# Nanobody mutations against an aminomethyltransferase folate-binding domain-containing protein

Target, from Alphaproteobacteria: MDFVKRDPPRRFTVGAAGQIELSDCGTVRLDADEQVTFHSVSGGTETAFDVTRKSFGYYASNSLNGTLPRQGLRPALCRNEAHGLLYMLFVEKGKEADYAAYLDAEGMVHLGWLDAINAMRFPAQKP

Starting nanobody, numbered sequentially like the target: DVQLQASGGGSVQAGGSLRLSCVASQNLDSFFWMGWYRQVPGSQRERVALIADDSINYAGSVEGRFTISRDNAKNSIYLQMNNLKPEDSAVYYCRASIYRPYWGQGTQVTVSS

Modelled complex:
């Protein structure tokens, strides 16, 4: 694998109001069957997920209803209402209300938790 | 349909307290989250507090003064409002989220200086 670090990071703005500033820290290049772990520590709590390169594309994360929740992350599907765009976000366990506040501020709607998505919501929905 | 009934508003002097209640027509576990919003005439509704199970988020202007809570046995959420300020005067709405937002009827809170 190859990591091209940008030092100092390139800064740029995003978001509906252009008020979110991000740092572009670099690029990771993966060959087939190479894996990178994204890791964070916040307030003594660790979260992580893996991205694995395959010949057909990528495993974008660990299993959504297995390893990913065990590593402290919950996968959400949401939609930007202004443009109809779909996003998959990994929400830290215990921060669901912060995530809800973020969606509200960005005009997005929570469509469901992918670790809990089951037959009740698609083929066998409640009446 | 989801039905939400908010109550507990009223008039109070600055520095006082009020407790809002919101009763849902169904079990709270059926929602992704619930919360309180407020609206002053001529403005958009603004978030006050959200609760998703044990996860809580407050607007900065109310943090430390307001406390959101839930009681699953009564299908209810509450907003305890302490140290009220005239700026807190608004119509308060409860909200429940599941694939779309559902809103209760507003309850007026008026804080006089």
């Amino acid at each position: 694998m190859d990591f091209v670090k940008r030092d100092p990071p390139r800064r740029f703005t995003v978001g509906a109001a252009g008020q979110i500033e991000l740092s572009d820290c670099g690029t990771v290049r993966l060959d087939a069957d190479e894996q990178v772990t994204f890791h964070s520590v916040s307030g003594g709590t660790e979260t992580a997920f893996d991205v694995t390169r395959k010949s057909f594309g990528y495993y974008a994360s660990n299993s959504l209803n297995g390893t990913l929740p065990r590593q402290g992350l919950r996968p959400a599907l949401c939609r930007n209402e202004a443009h109809g765009l779909l996003y998959m976000l990994f929400v830290e366990k215990g921060k669901e209300a912060d995530y809800a506040a973020y969606l509200d501020a960005e005009g997005m709607v929570h469509l469901g938790w992918l670790d809990a998505i089951n037959a009740m919501r698609f083929p066998a929905q409640k009446p | 349909d989801v039905q939400l009934q908010a109550s507990g508003g009223g008039s109070v002097q600055a520095g006082g307290s009020l407790r809002l209640s919101c009763v849902a027509s169904q079990n709270l576990d059926s929602f992704f989250w619930m919360g309180w919003y407020r609206q002053v005439p001529g403005s958009q509704r603004e978030r006050v507090a959200l609760i998703a199970d044990d996860s809580i988020n407050y607007a900065g202007s109310v943090e430390g003064r307001f406390t959101i809570s839930r009681d699953n046995a009564k299908n209810s959420i509450y907003l305890q409002m302490n140290n009220l300020k005239p700026e807190d005067s608004a119509v308060y709405y409860c909200r429940a989220s599941i694939y779309r937002p559902y809103w209760g009827q507003g309850t007026q809170v008026t804080v006089s200086s």

All structures and binding outcomes described here were computed rather than measured.

## Round 1: S55→T and Y99→Q

The S55→T, Y99→Q form of the binder was predicted to grip the target about as tightly as the starting design, which remained the current lead. In CDR2, S55 had hydrogen-bonded to the backbone of target G94, E96 and A97, where a loop enters a helix. Threonine, also a small hydroxyl residue, kept the bonds to E96 and A97 and rested against G94. In CDR3, glutamine gave up the tyrosine's packing against target L111 and R121.

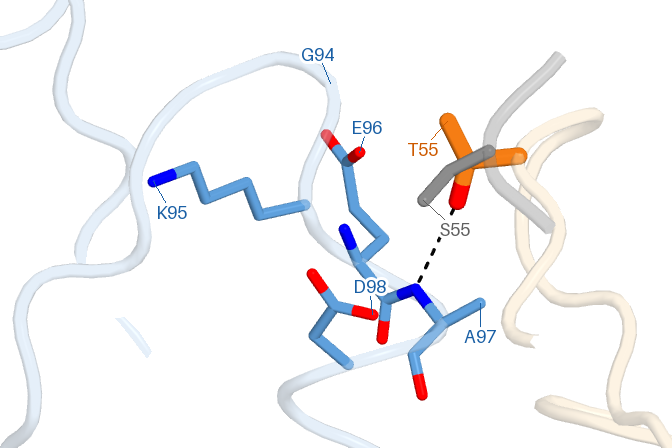
S55→T beside target G94 to D98, with the old side chain gray, the new one orange and target residues blue. Only one of the repeated predictions is pictured each time, with dashes for its possible hydrogen bonds; the description keeps to bonds found in a majority of the models.

## Round 2: S55→D

The binder carrying S55→D greatly underperformed the current lead in predicted binding and was discarded. No reliable bound arrangement emerged to replace the serine's backbone hydrogen bonds. Aspartate cannot donate a side-chain hydrogen bond as serine can, and it would bring negative charge near target E96 and D98; either could explain the loss.

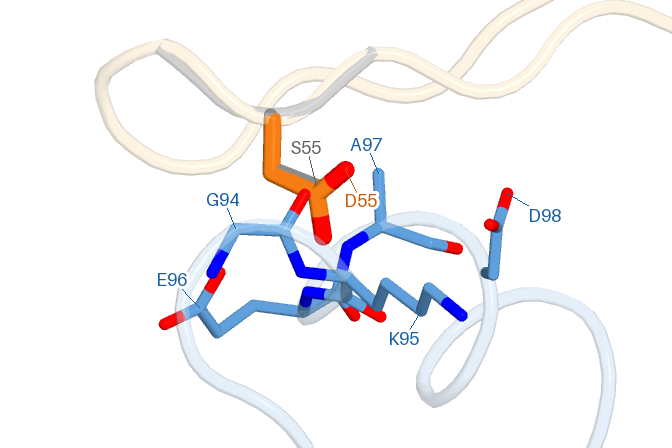
S55→D, laid onto the earlier design's pose, with target G94 to D98.

## Round 3: N57→M and R95→Y

For the N57→M, R95→Y variant, the computed result was a large loss in binding, and the current lead stood. Binder N57 (CDR2) had lain against target A97 and hydrogen-bonded to D98, while binder R95 (CDR3) had formed a salt bridge with target D104. The variant could not be placed with confidence. Methionine lacks the amide and tyrosine the charge, so either mutation may have been responsible.

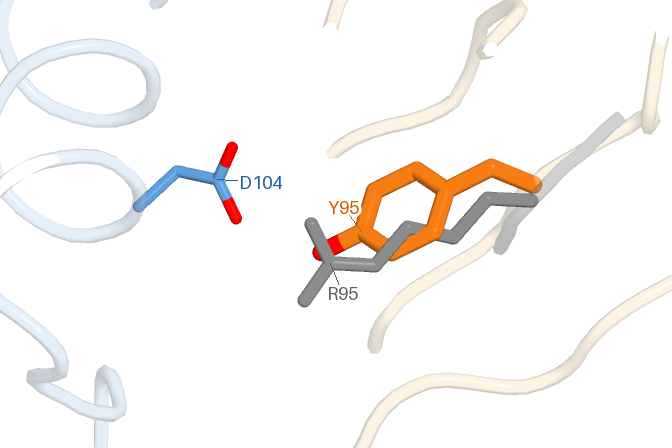
R95→Y, overlaid on the earlier design's pose, with target D104.

## Round 4: S55→Q and N57→D

With S55→Q and N57→D, the target was expected to be held far more weakly, so neither was adopted. The modelled complex was too uncertain to supply new contacts. Glutamine may have been too long for the serine's niche against the target backbone, and aspartate would face target D98 with a like charge where asparagine had made a hydrogen bond.

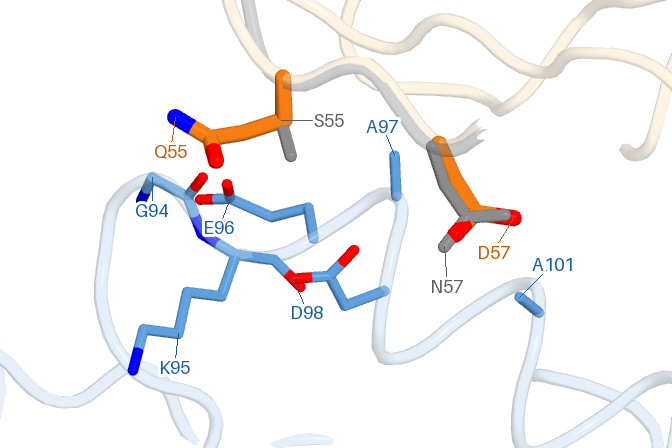
S55→Q and N57→D, laid onto the earlier design's pose, with target G94 to D98 and A101.

## Round 5: Y99→Q

On its own, Y99→Q did not appreciably alter predicted binding and was not kept. The tyrosine had packed against target L111 and R121, whereas glutamine only grazed V109, H110 and L111. As in round 1, binder F32 gained packing against target Y99, A100 and W113, binder W33 lost it with target Y99 and H110, and binder Y37 lost it with target D104. These shifts may have balanced out, and the CDR3 ring appeared dispensable.

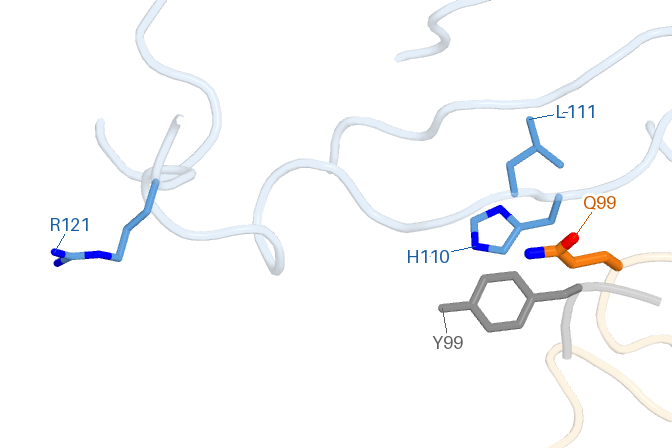
Y99→Q in the binder, with target H110, L111 and R121.

## Round 6: R95→E and Y99→W

The R95→E, Y99→W form was predicted to grip the target far less tightly and was rejected. No dependable complex was obtained. Glutamate would turn the salt bridge with target D104 into a repulsion, a plausible cause given round 3. However, the bulkier tryptophan near target L111 and R121 could also have contributed.

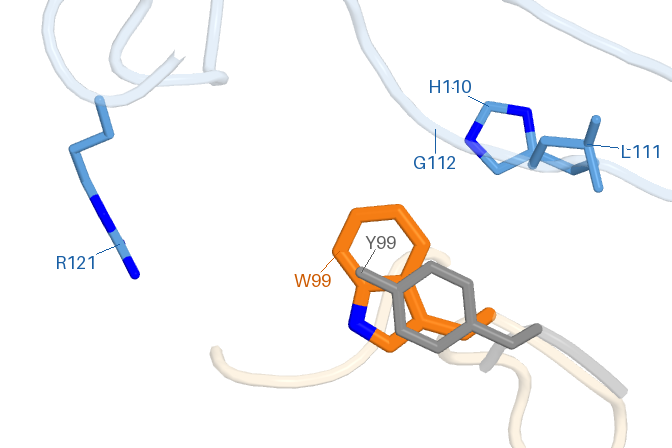
Y99→W in the binder, with target H110, L111, G112 and R121.

## Round 7: L50→G and S55→N

Carrying L50→G and S55→N, the binder fell far short of the current lead in modelled binding, and both were dropped. L50, in CDR2, had covered A100 and A101 on the target helix. Glycine has no side chain to bury these small nonpolar residues, and asparagine may not reproduce the serine's backbone bonds. The binding mode was unresolved, and the two effects could not be separated.

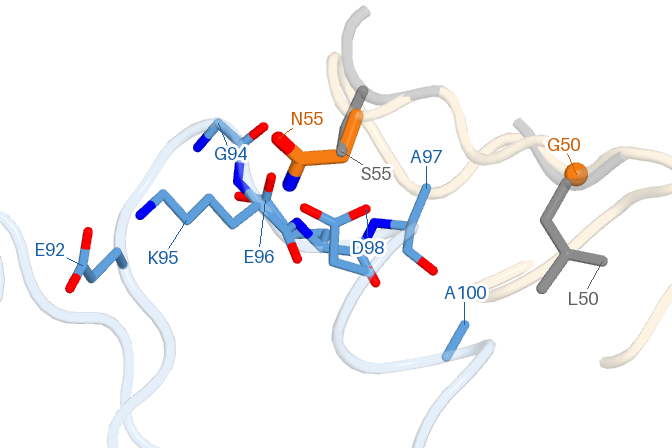
L50→G and S55→N, overlaid on the earlier design's pose, with target E92, G94 to D98 and A100.

## Round 8: F32→S and Y99→S

Predicted binding of the F32→S, Y99→S variant showed a loss relative to the current lead, which was retained. Binder F32 (CDR1) had packed against target H110 and L111, and binder Y99 against L111 and R121. With both rings gone, no convincing complex formed in the model. Because the tyrosine had been replaceable in round 5, F32 was the likelier cause, although the rings may have compensated for each other.

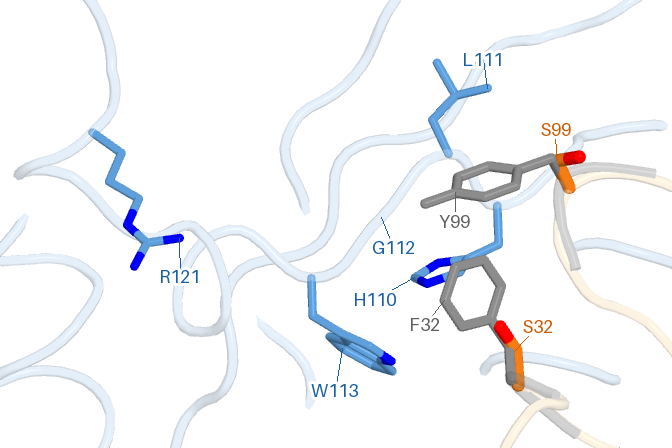
F32→S and Y99→S in the binder, with target H110 to W113 and R121.

## Round 9: S55→R and Y99→H

Adopting S55→R and Y99→H was expected to weaken the hold on the target greatly, so the current lead was unchanged. The variant's placement was unreliable. Arginine is opposite in charge to target E96 and D98, but may simply have been too large for the serine's site. The effect of histidine in place of the tyrosine beside target L111 was not isolated.

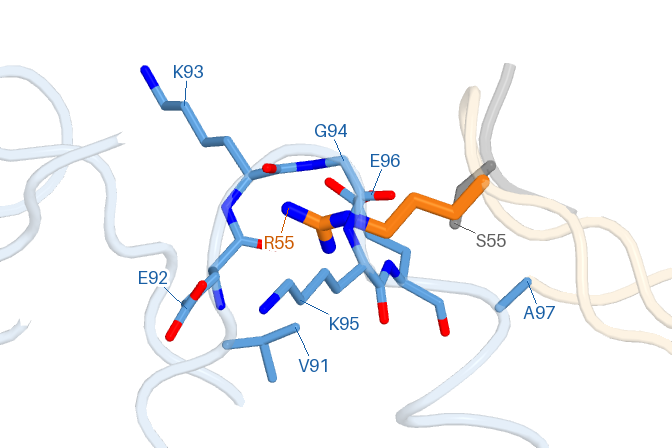
S55→R, laid onto the earlier design's pose, with target V91 to A97.

## Round 10: F32→M and L50→T

Together, F32→M and L50→T sharply reduced predicted binding and were discarded. Methionine removed the flat ring that had met target H110 and L111, and threonine offered less nonpolar surface than leucine to target A100 and A101. Poorer packing at either site was plausible, but no trustworthy model of the complex was available to show it.

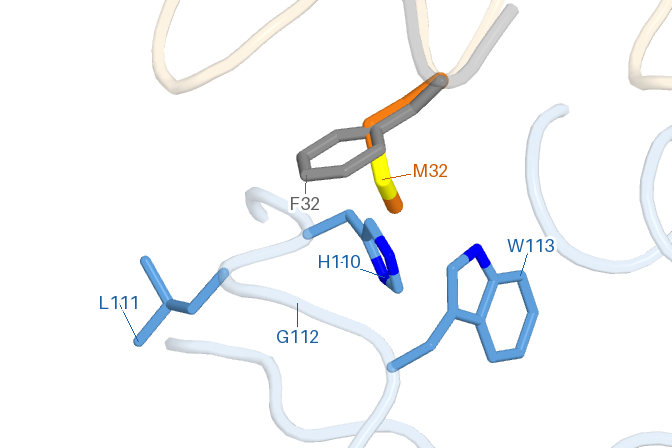
F32→M, overlaid on the earlier design's pose, with target H110 to W113.

## Round 11: L50→I and D53→E

The L50→I, D53→E form was predicted to grip the target more tightly and became the current lead. Isoleucine kept the leucine's packing on target A100 and A101 and extended it to A97. Also in CDR2, D53 had made no stable contact, whereas the longer glutamate reached a salt bridge with target R74, despite lying near the like-charged E96.

Elsewhere, the backbone of binder S30 gained a hydrogen bond to target R121. Binder F32 picked up target Y99 and A100, while binder W33 lost target Y99 and H110. Either mutation, or both, could have produced the gain.

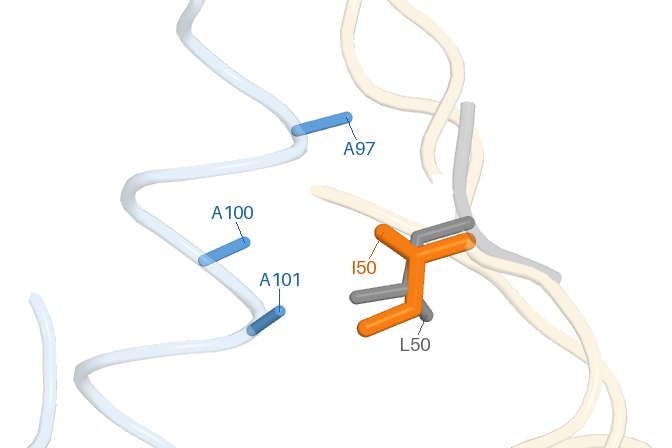
L50→I with target A97, A100 and A101.

## Round 12: S55→T and I98→D

The binder carrying S55→T and I98→D outperformed the current lead in computed binding and replaced it. Threonine rested against target G94 and kept only the backbone bond to A97. In CDR3, I98 had packed against target R121, while aspartate merely brushed H110. Binder E53 gained a hydrogen bond to target W113. Apart from that bond, the contacts did little to explain the improvement, and neither mutation was tested alone.

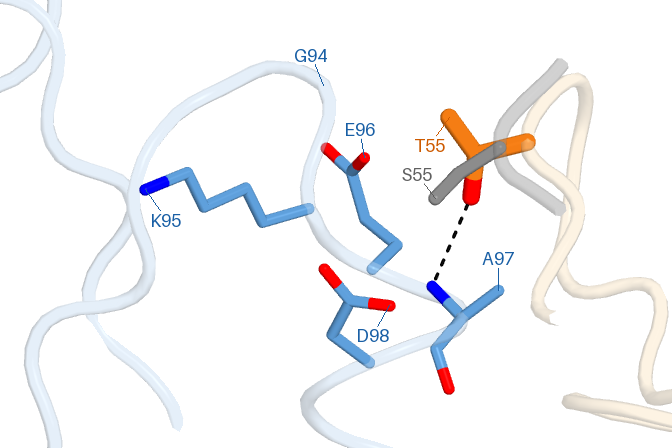
S55→T with target G94 to D98.

## Round 13: I50→S and T55→E

For the I50→S, T55→E variant, the result was a large predicted loss in binding, and neither was carried forward. No credible bound structure emerged. Serine would leave target A97, A100 and A101 poorly covered, and glutamate would exchange the hydroxyl by the A97 backbone for a longer, acidic side chain near target E96 and D98.

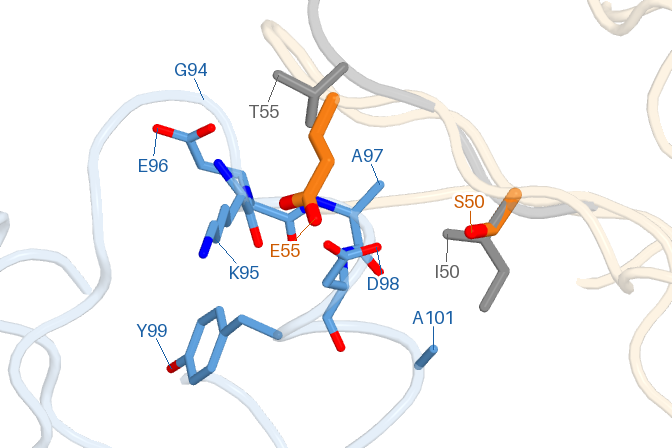
I50→S and T55→E, laid onto the earlier design's pose, with target G94 to Y99 and A101.

## Round 14: I50→S

With I50→S alone, the target was expected to be held far more weakly, and the current lead stayed. Again the binder could not be positioned reliably. This mutation was therefore enough to account for round 13. Together with the glycine and threonine variants, it suggested that the target's alanine patch (A97, A100, A101) needs a sizeable hydrophobic partner.

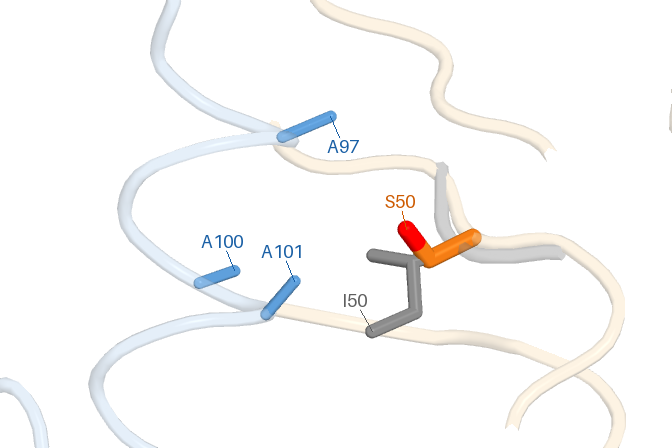
I50→S, overlaid on the earlier design's pose, with target A97, A100 and A101.

## Round 15: P101→L

In this binder, P101→L boosted predicted binding, giving a new current lead. The CDR3 proline had scarcely reached V109 on a target strand, whereas leucine packed against it. The longer side chain probably buried more of the valine's nonpolar surface, and as the only mutation it could be credited with the gain.

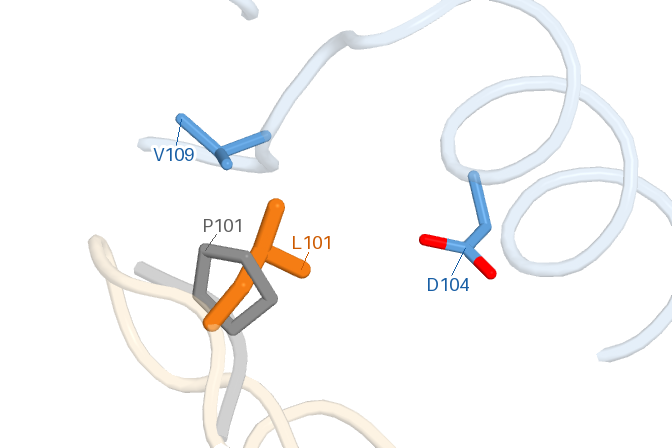
P101→L in the binder, with target D104 and V109.

## Round 16: T55→S and I56→T

The T55→S, I56→T form was predicted to grip the target about as tightly as the current lead and was not adopted. Serine lost the threonine's packing on target G94, but hydrogen-bonded to E96 as well as to the backbone of E96 and A97. Binder position 56, in CDR2, only skimmed the target helix with either residue. As in round 1, serine and threonine seemed interchangeable at position 55.

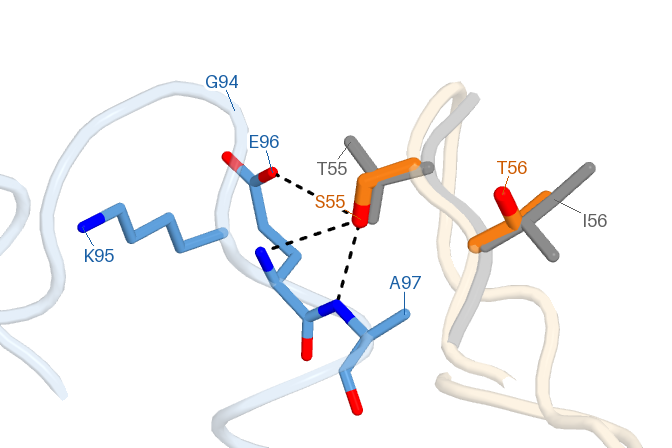
T55→S and I56→T with target G94 to A97.

## Round 17: D98→S and Y99→L

Carrying D98→S and Y99→L, the binder roughly matched the current lead in modelled binding, and the lead was kept. Aspartate had grazed target H110, and serine grazed V109 and H110. The binder's tyrosine by now lay only lightly against target R79, V109, H110 and L111, while leucine packed on L111. That contact brought no net benefit, consistent with a peripheral role for these CDR3 positions.

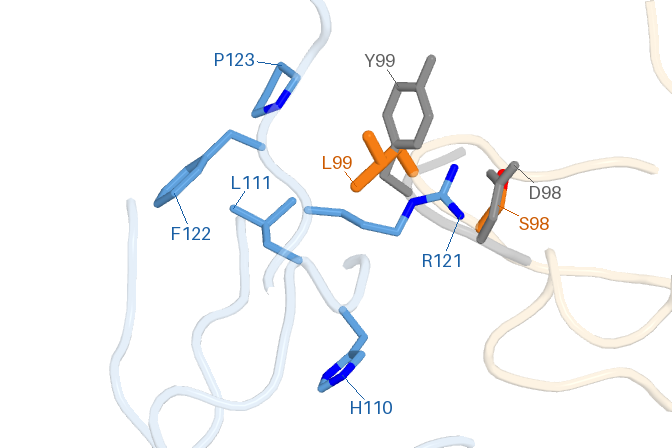
D98→S and Y99→L in the binder, with target H110, L111 and R121 to P123.

## Round 18: I50→L and D98→S

Computed binding of the I50→L, D98→S variant showed a loss relative to the current lead, and both were rejected. Leucine still covered target A100 and A101 but lost the isoleucine's contact with A97, while serine remained marginal beside target V109 and H110. Since D98→S had been tolerated alongside Y99→L, the loss probably arose at position 50, echoing round 11.

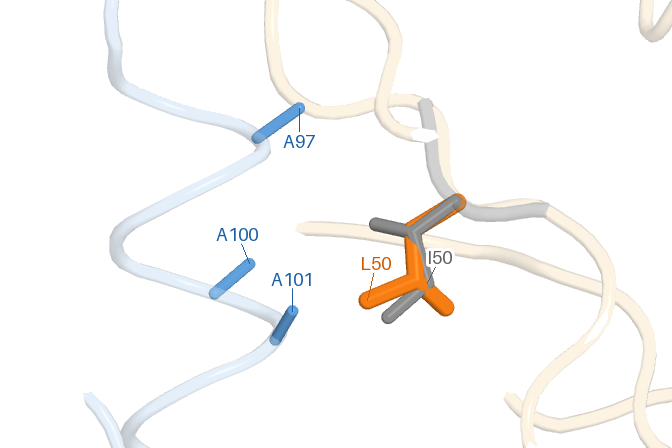
I50→L with target A97, A100 and A101.

## Round 19: D98→T and L101→I

With D98→T and L101→I, the target was expected to be held more weakly, so the current lead was retained. Threonine, like aspartate, just brushed target H110, and isoleucine, like leucine, packed against target V109. These nearly unchanged contacts did not explain the loss, which could not be assigned to either mutation.

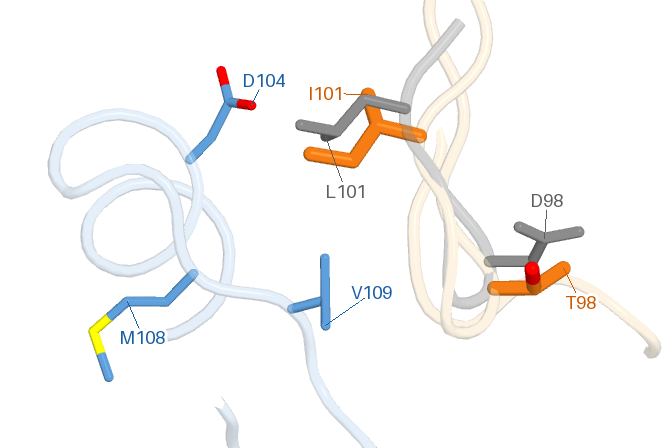
D98→T and L101→I in the binder, with target D104, M108 and V109.

## Final design and target preferences

The best design was the round 15 lead, carrying L50→I, D53→E, S55→T, I98→D and P101→L. It was predicted to bind far better than the starting nanobody, with a confidently modelled interface.

Final sequence: DVQLQASGGGSVQAGGSLRLSCVASQNLDSFFWMGWYRQVPGSQRERVAIIAEDTINYAGSVEGRFTISRDNAKNSIYLQMNNLKPEDSAVYYCRASDYRLYWGQGTQVTVSS

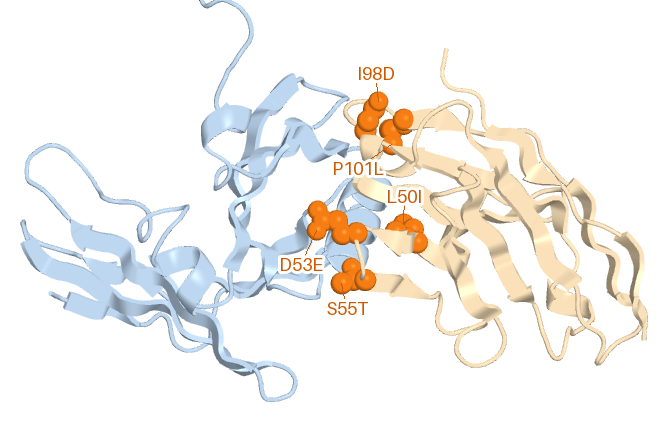
The whole final complex, with the target pale blue, the binder pale orange and the side chains that differ from the start as orange spheres.

The predictions favored hydrophobic cover for the target helix and neighboring strand. Isoleucine at binder position 50 spanned target A97, A100 and A101, and leucine at binder position 101 met target V109. Binder F32 set its ring against target Y99, A100, H110 and W113. Binder W33, R47 and A52, which were never varied, also packed along the helix.

Around this core, the favored design used a small hydroxyl residue, serine or threonine, at binder position 55 to bond to the target backbone at the start of the helix. Binder N57 hydrogen-bonded to target D98, binder R95 and framework Y37 engaged target D104, and binder E53 reached target R74 and W113. Binder positions 56 and 99 appeared more tolerant.

The predictions most clearly disfavored serine at binder position 50 and aspartate at 55. On the weaker evidence of paired mutations, they also argued against other small residues at 50, larger or charged residues at 55, and replacing binder F32, N57 or R95.